User: A lone phenylalanine sits among the small and aliphatic residues of a site on the molybdopterin synthase sulfur carrier subunit from Acetobacter. How does this nanobody meet it?

Target: MSVTVLYFAALRERLGKSSETASLHDATTVGEWIAAQGRVDPALADAFAGSGAIRVAVNKTLADLHAPLTDGDELALFPPMTGG

Starting nanobody, numbered sequentially: QVQLQESGGGLVQAGGSLKLSCTASGLDFFLYSMGWFRQIARKKREFVASISAIGNSTNYLDSVKGRFIISRDDAKNTLYLQMNSLKPEDTAVYYCAAQGLLKGILTEDEADYWGQGTQVTVSS

Backbone model:
């Protein structure tokens, strides 16, 4: 079971990739997936420990850590958009 | 109902050690960056140490580096602060704080939950 992950803006630059197909790790929510993937991807773990906030979207809809995540979903990770 | 409960404070002589604990309930502890802040009498609360939700990345106030060690046990929903080589200037009320992992580095302004504090008093 898998999820397609998209990385935007400073996250794309920091991680050196714009997308990947990743294992779902039996996660049922965005938060569970982030925790599980961070255990096998140190660069991702470092990004979430960094200075900037991170926003998430599931299937193009803004979401939070408790949002459901299922096989075949698209998860986008991006910094918040700030004015000017 | 989220609760953070600190314990382990007390009176200790300079050069001594204390270990603080913060037990969390009512939240998915593994999704939170955790940290310690302290308030010296009549001063603003200041950051002491933090540990990230994933990867266990730590940050320390410069004046406590090498003396204090932050750690977490996600199975016990507990955050720790081992304080060694204590100095009178470490005297303060120590607060546990939790911040959801999407908010970035733990800061006083962005913390979601706070404990009630535990007093640490270091005598000279």
């Amino acid at each position: 079971m898998s999820v397609t992950v998209l990385y935007f803006a400073a996250l794309r630059e920091r991680l050196g990739k714009s997308s990947e197909t990743a294992s779902l790790h039996d996660a049922t929510t965005v938060g569970e997936w982030i925790a599980a993937q961070g255990r096998v991807d140190p660069a991702l773990a470092d990004a979430f420990a960094g200075s900037g906030a991170i926003r998430v979207a599931v299937n193009k809809t803004l979401a939070d850590l408790h949002a459901p995540l299922t096989d075949g979903d698209e998860l986008a990770l991006f910094p918040p958009m700030t004015g000017g | 109902q989220v609760q953070l409960q600190e314990s382990g404070g007390g009176l200790v002589q300079a050069g001594g050690s204390l270990k603080l604990s913060c037990t969390a309930s009512g939240l998915d502890f593994f999704l939170y960056s955790m940290g310690w802040f302290r308030q010296i009498a009549r001063k603003k609360r200041e950051f002491v140490a933090s540990i990230s939700a994933i990867g266990n990345s730590t940050n320390y106030l410069d004046s406590v580096k090498g003396r204090f060690i932050i750690s977490r046990d996600d199975a016990k929903n507990t955050l720790y602060l081992q304080m060694n080589s204590l100095k009178p200037e470490d005297t303060a009320v120590y607060y546990c704080a939790a911040q959801g992992l999407l908010k970035g580095i733990l800061t006083e302004d962005e913390a979601d939950y706070w404990g009630q504090g535990t007093q640490v008093t270091v005598s000279s």

Expert: That residue is the target's F48, which forms a hydrophobic patch with I34, V56 and L65. The binder covers it with L101 and L102 of CDR3, while CDR1 and CDR2 lie against the neighboring helices. All structures and effects on binding here are computed, not measured.

User: What do D28N, I54T and L101V do together?

Expert: The predicted effect is negative. Originally, binder D28 grazes target H66, binder I54 lies against A35, A45 and F48, and L101 covers I34, F48 and L65. The mutant has no reliable placement. Shrinking both hydrophobic side chains may cost packing, but the mutations cannot be separated.

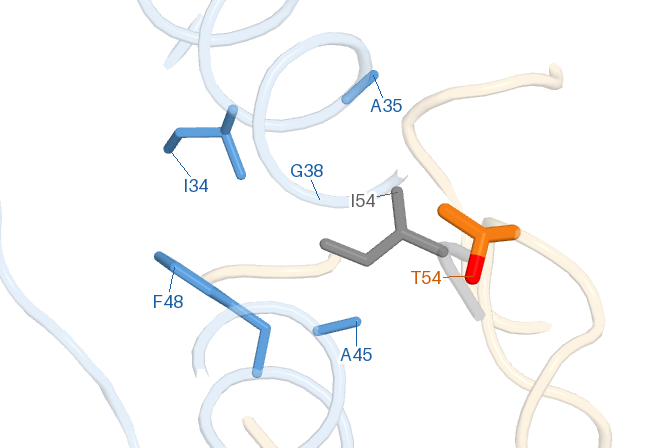
I54T, laid onto the earlier pose near target A35, A45 and F48, with the old side chain gray, the new one orange and target residues blue. These views use one predicted model apiece and draw its polar contacts as dashes; only those that persist from model to model count as bonds in the text.

User: And L31F, I54L and G104D?

Expert: This is a poorer predicted binder, with an uncertain position. In the starting design, binder L31 rests on target G31 and L65, and G104 skims F48 and the G50 to A53 loop. Either spot may lack room for a larger residue.

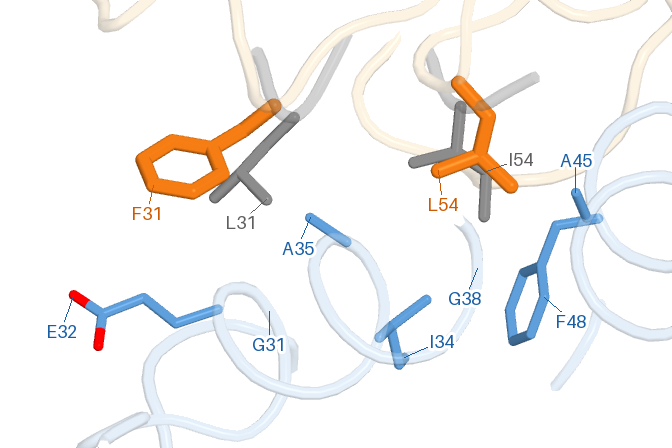
I54L and L31F, laid onto the earlier pose near target G31, A35 and F48.

User: What about I54L with D28L?

Expert: The pair is predicted to bind worse and finds no dependable pose. D28L removes a polar group beside target H66, while I54L only reshapes a hydrophobic side chain. Which matters is unresolved.

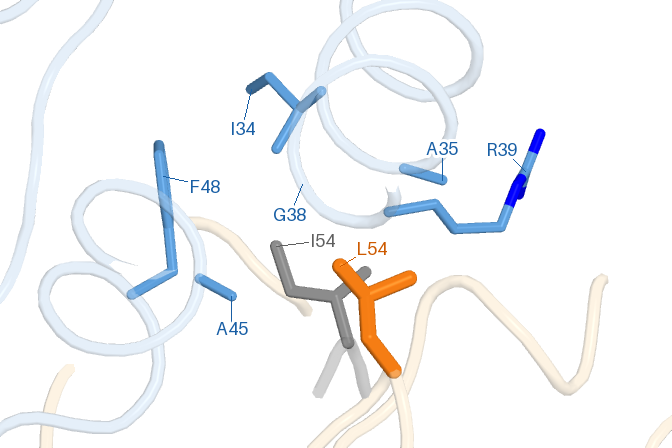
I54L, laid onto the earlier pose near target A35, A45 and F48.

User: How does L102E fare?

Expert: Its predicted effect is negative. Binder L102 nestles against target F48, V56 and L65, and hydrogen bonds backbone to backbone with the target's I54. The mutant cannot be placed reliably, plausibly because burying a carboxylate among hydrocarbons is costly.

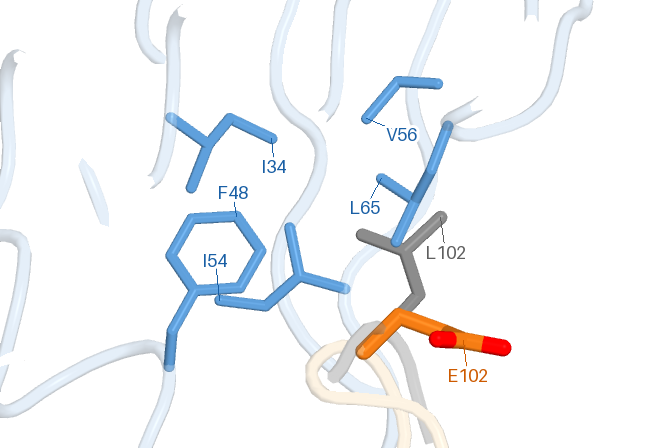
L102E beside target F48, V56 and L65.

User: And L102M with D28T?

Expert: They make a poorer predicted binder, without a settled pose. Methionine keeps position 102 hydrophobic, so the leucine's shape may matter, though losing the aspartate near target H66 could also be responsible.

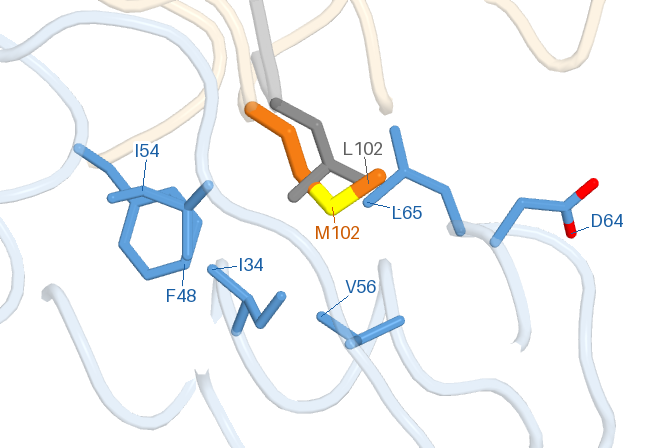
L102M beside target F48, V56 and L65.

User: What happens with G55F and S57G in CDR2?

Expert: The mutant is predicted to bind worse, and its placement is unclear. Binder G55 has no consistent contact and S57 only brushes target A49, so lost contacts explain little. Moving a glycine might alter the loop's shape.

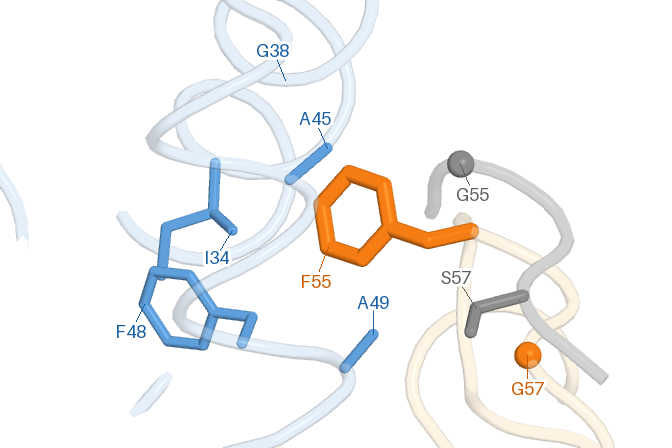
G55F and S57G near target A45, F48 and A49.

User: What about D28L with I105H?

Expert: The predicted effect is negative, with no trustworthy pose. Binder I105 leans on target S51 and shares a backbone hydrogen bond with G50. Histidine could disturb that fit, but D28L also removes the aspartate near H66.

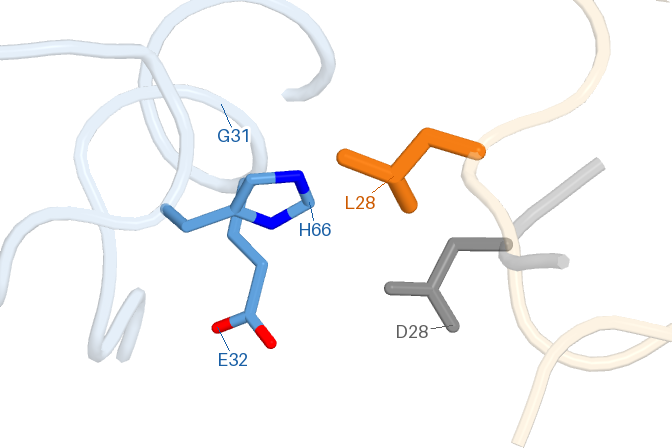
D28L near target E32 and H66.

User: And F30Q, S57Q and L101I?

Expert: This is a better predicted binder and becomes the current lead. The longer Q57 packs against target A49, and the unchanged binder N56 now rests on A45 and hydrogen bonds to D46. Those CDR2 gains may outweigh the costs: Q30 only skims E32 and A35, I101 keeps I34 and F48 but loses L65, binder I54 leaves A35, and D28 nears the like-charged E32.

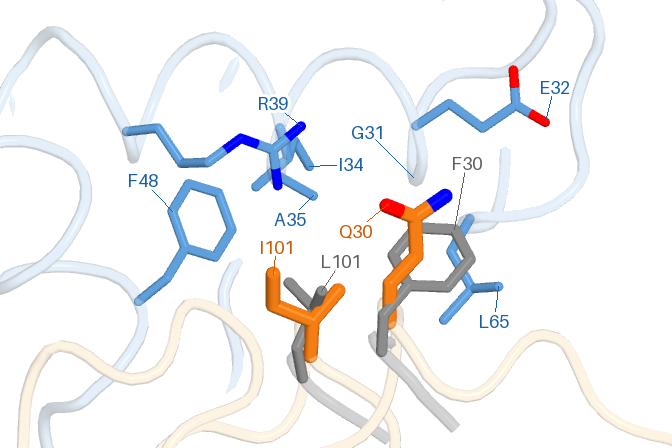
L101I and F30Q near target E32, A35, F48 and L65.

User: What do N56G, Q57S and I101L do to that?

Expert: Predicted binding is essentially unchanged, so the current lead stays. CDR2 gives up N56's contacts with target A45 and D46 and loosens on A49. Meanwhile, L101 regains L65, binder I54 packs against A35 and F48, and L102 against the target's I54. The changes seem to cancel.

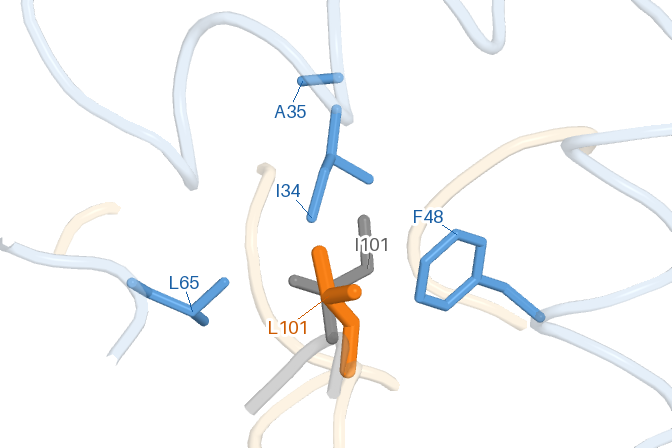
I101L beside target I34, F48 and L65.

User: How about N56F with G104S?

Expert: The predicted effect is strongly negative, and the pose becomes unreliable. Phenylalanine cannot make binder N56's side-chain hydrogen bond to target D46, and serine adds bulk close to F48, G50 and G52. Since the previous mutant tolerates losing N56, crowding at either position is a reasonable suspect.

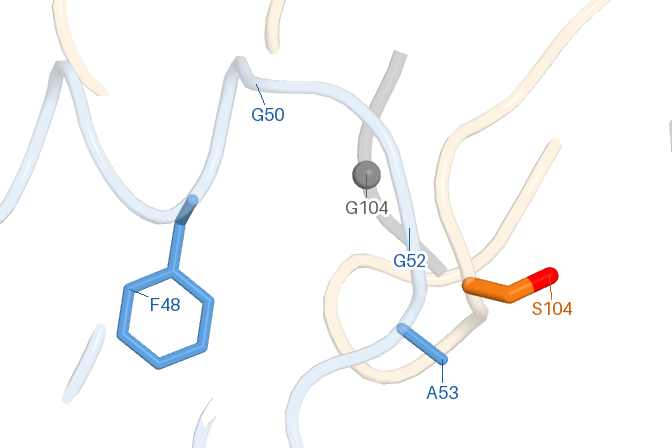
G104S, laid onto the earlier pose near target F48, G50 and G52.

User: And I101M?

Expert: It is predicted to bind better and becomes the current lead. Methionine keeps target I34 and F48 and adds L65, while binder L102 gains packing on the target's I54. A longer, flexible side chain appears to span this patch better than isoleucine.

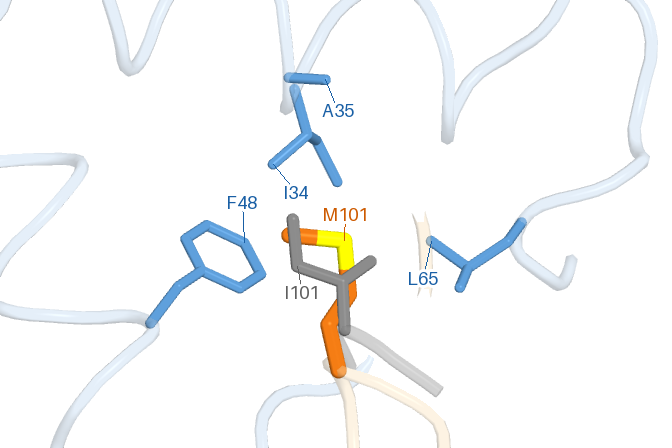
I101M beside target I34, F48 and L65.

User: What does L102I do?

Expert: It gives a much poorer predicted binder. Isoleucine retains the backbone hydrogen bond and contacts with target F48 and L65, but loses packing on the target's I54 and V56. Binder L31 also comes off L65. Branching nearer the backbone probably fills this pocket less well, despite identical composition.

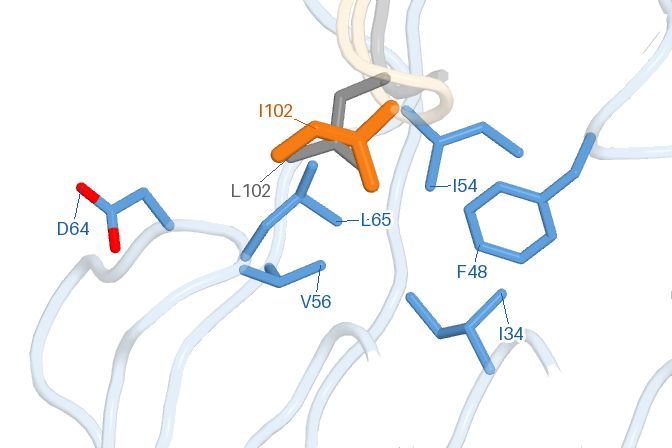
L102I beside target F48, I54, V56 and L65.

User: And G104I?

Expert: The mutant is predicted to bind far worse and has no dependable placement. Binder G104 lies lightly along the target's G50 to A53 loop. This mutation isolates the position, suggesting a need for glycine's small size or backbone freedom, consistent with the aspartate and serine mutants.

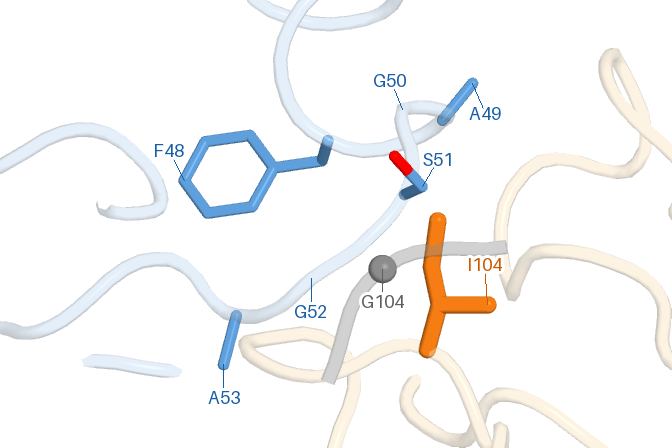
G104I beside target G50, S51, G52 and A53.

User: What about N56G, M101N and L102F?

Expert: The predicted effect is strongly negative, leaving the pose uncertain. Glycine drops the side chain bonding to target A45 and D46, asparagine brings a polar group to I34, F48 and L65, and phenylalanine may overfill the leucine's pocket. Their shares are unknown.

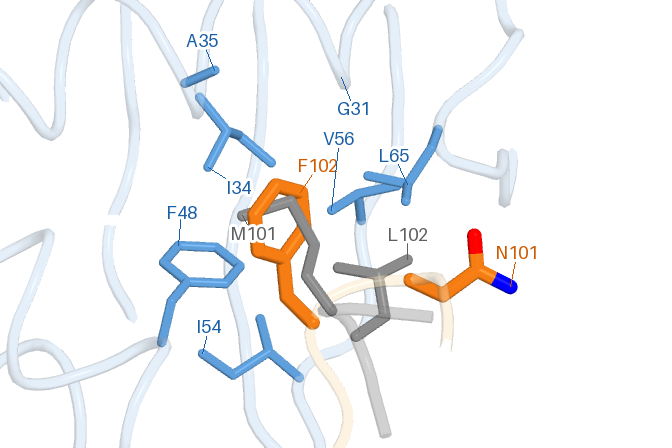
L102F and M101N, laid onto the earlier pose near target I34, F48 and L65.

User: How does Q30F fare?

Expert: It yields a better predicted binder, now the current lead. Binder Q30 rests only on target A35, whereas the restored ring covers E32 too, probably offering that helix a broader face. The earlier improvement may therefore have come despite F30Q.

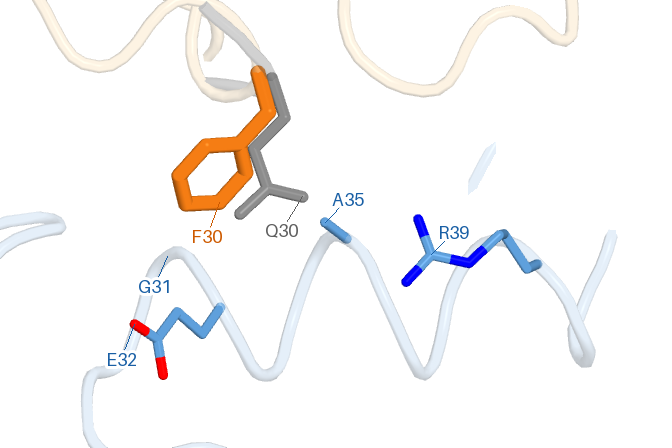
Q30F beside target E32 and A35.

User: And D28G, S52Q and L102K?

Expert: That mutant is predicted to bind much worse and cannot be positioned reliably. In the current lead, binder D28 hydrogen bonds to target H66 and S52 sits against A49. The mutations remove the first side chain, enlarge the second and put a charge beside F48 and L65. Any could contribute.

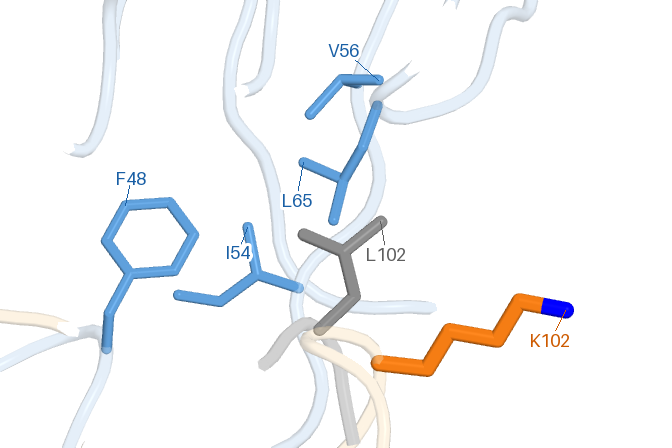
L102K, laid onto the earlier pose near target F48, I54 and L65.

User: What about F30Y with I54L?

Expert: The predicted effect is positive, and both are kept. Tyrosine covers target E32 and A35 just as phenylalanine does. At binder position 54, leucine keeps A45 and trades G38 for A35. These modest shifts do not clearly explain the gain, but I54L is evidently acceptable here, despite appearing in poorer mutants earlier.

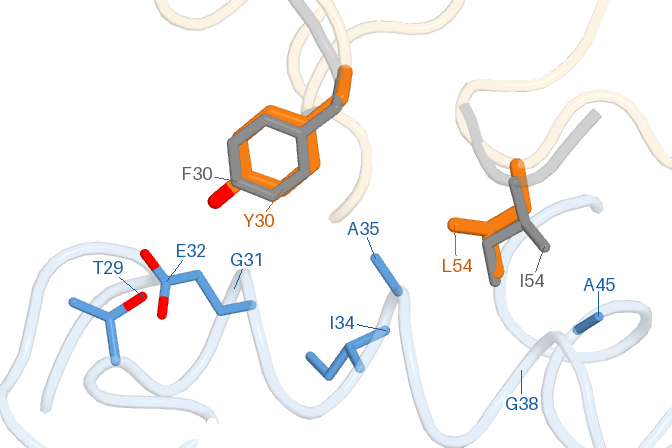
I54L and F30Y near target E32, A35, G38 and A45.

User: Which design comes out best, and what does this target want?

Expert: The best carries F30Y, I54L, S57Q and L101M. It is a far better predicted binder than the start, with a confidently modelled interface.

Its sequence: QVQLQESGGGLVQAGGSLKLSCTASGLDFYLYSMGWFRQIARKKREFVASISALGNQTNYLDSVKGRFIISRDDAKNTLYLQMNSLKPEDTAVYYCAAQGMLKGILTEDEADYWGQGTQVTVSS

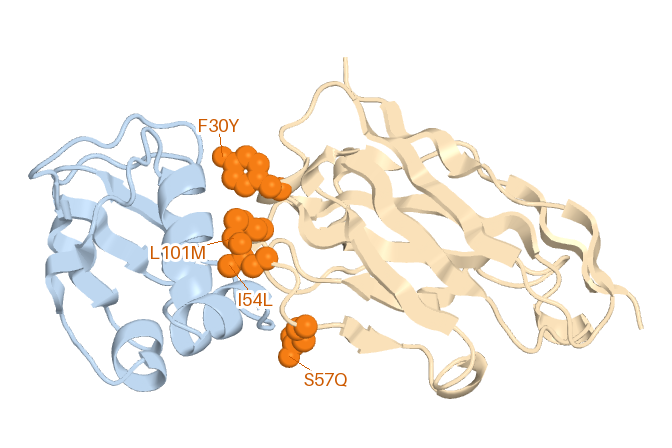
The whole final complex, with the target pale blue, the binder pale orange and side chains differing from the start as orange spheres.

The predictions favor a well-fitted hydrophobic CDR3: methionine at binder 101 across target I34, F48 and L65, leucine at 102 beside the target's I54, and glycine at 104. Backbone hydrogen bonds from binder L102 and I105 to target I54 and G50 hold this loop in place.

Around that core, they favor an aromatic ring at binder 30 over target E32 and A35, and aliphatic residues at 31 and 54. The polar rim pairs binder D28 with H66, N56 with A45 and D46, and S52 and Q57 with A49, though these preferences rest on combined mutations. The clearest things to avoid are charge or altered branching at 102 and bulk at 104.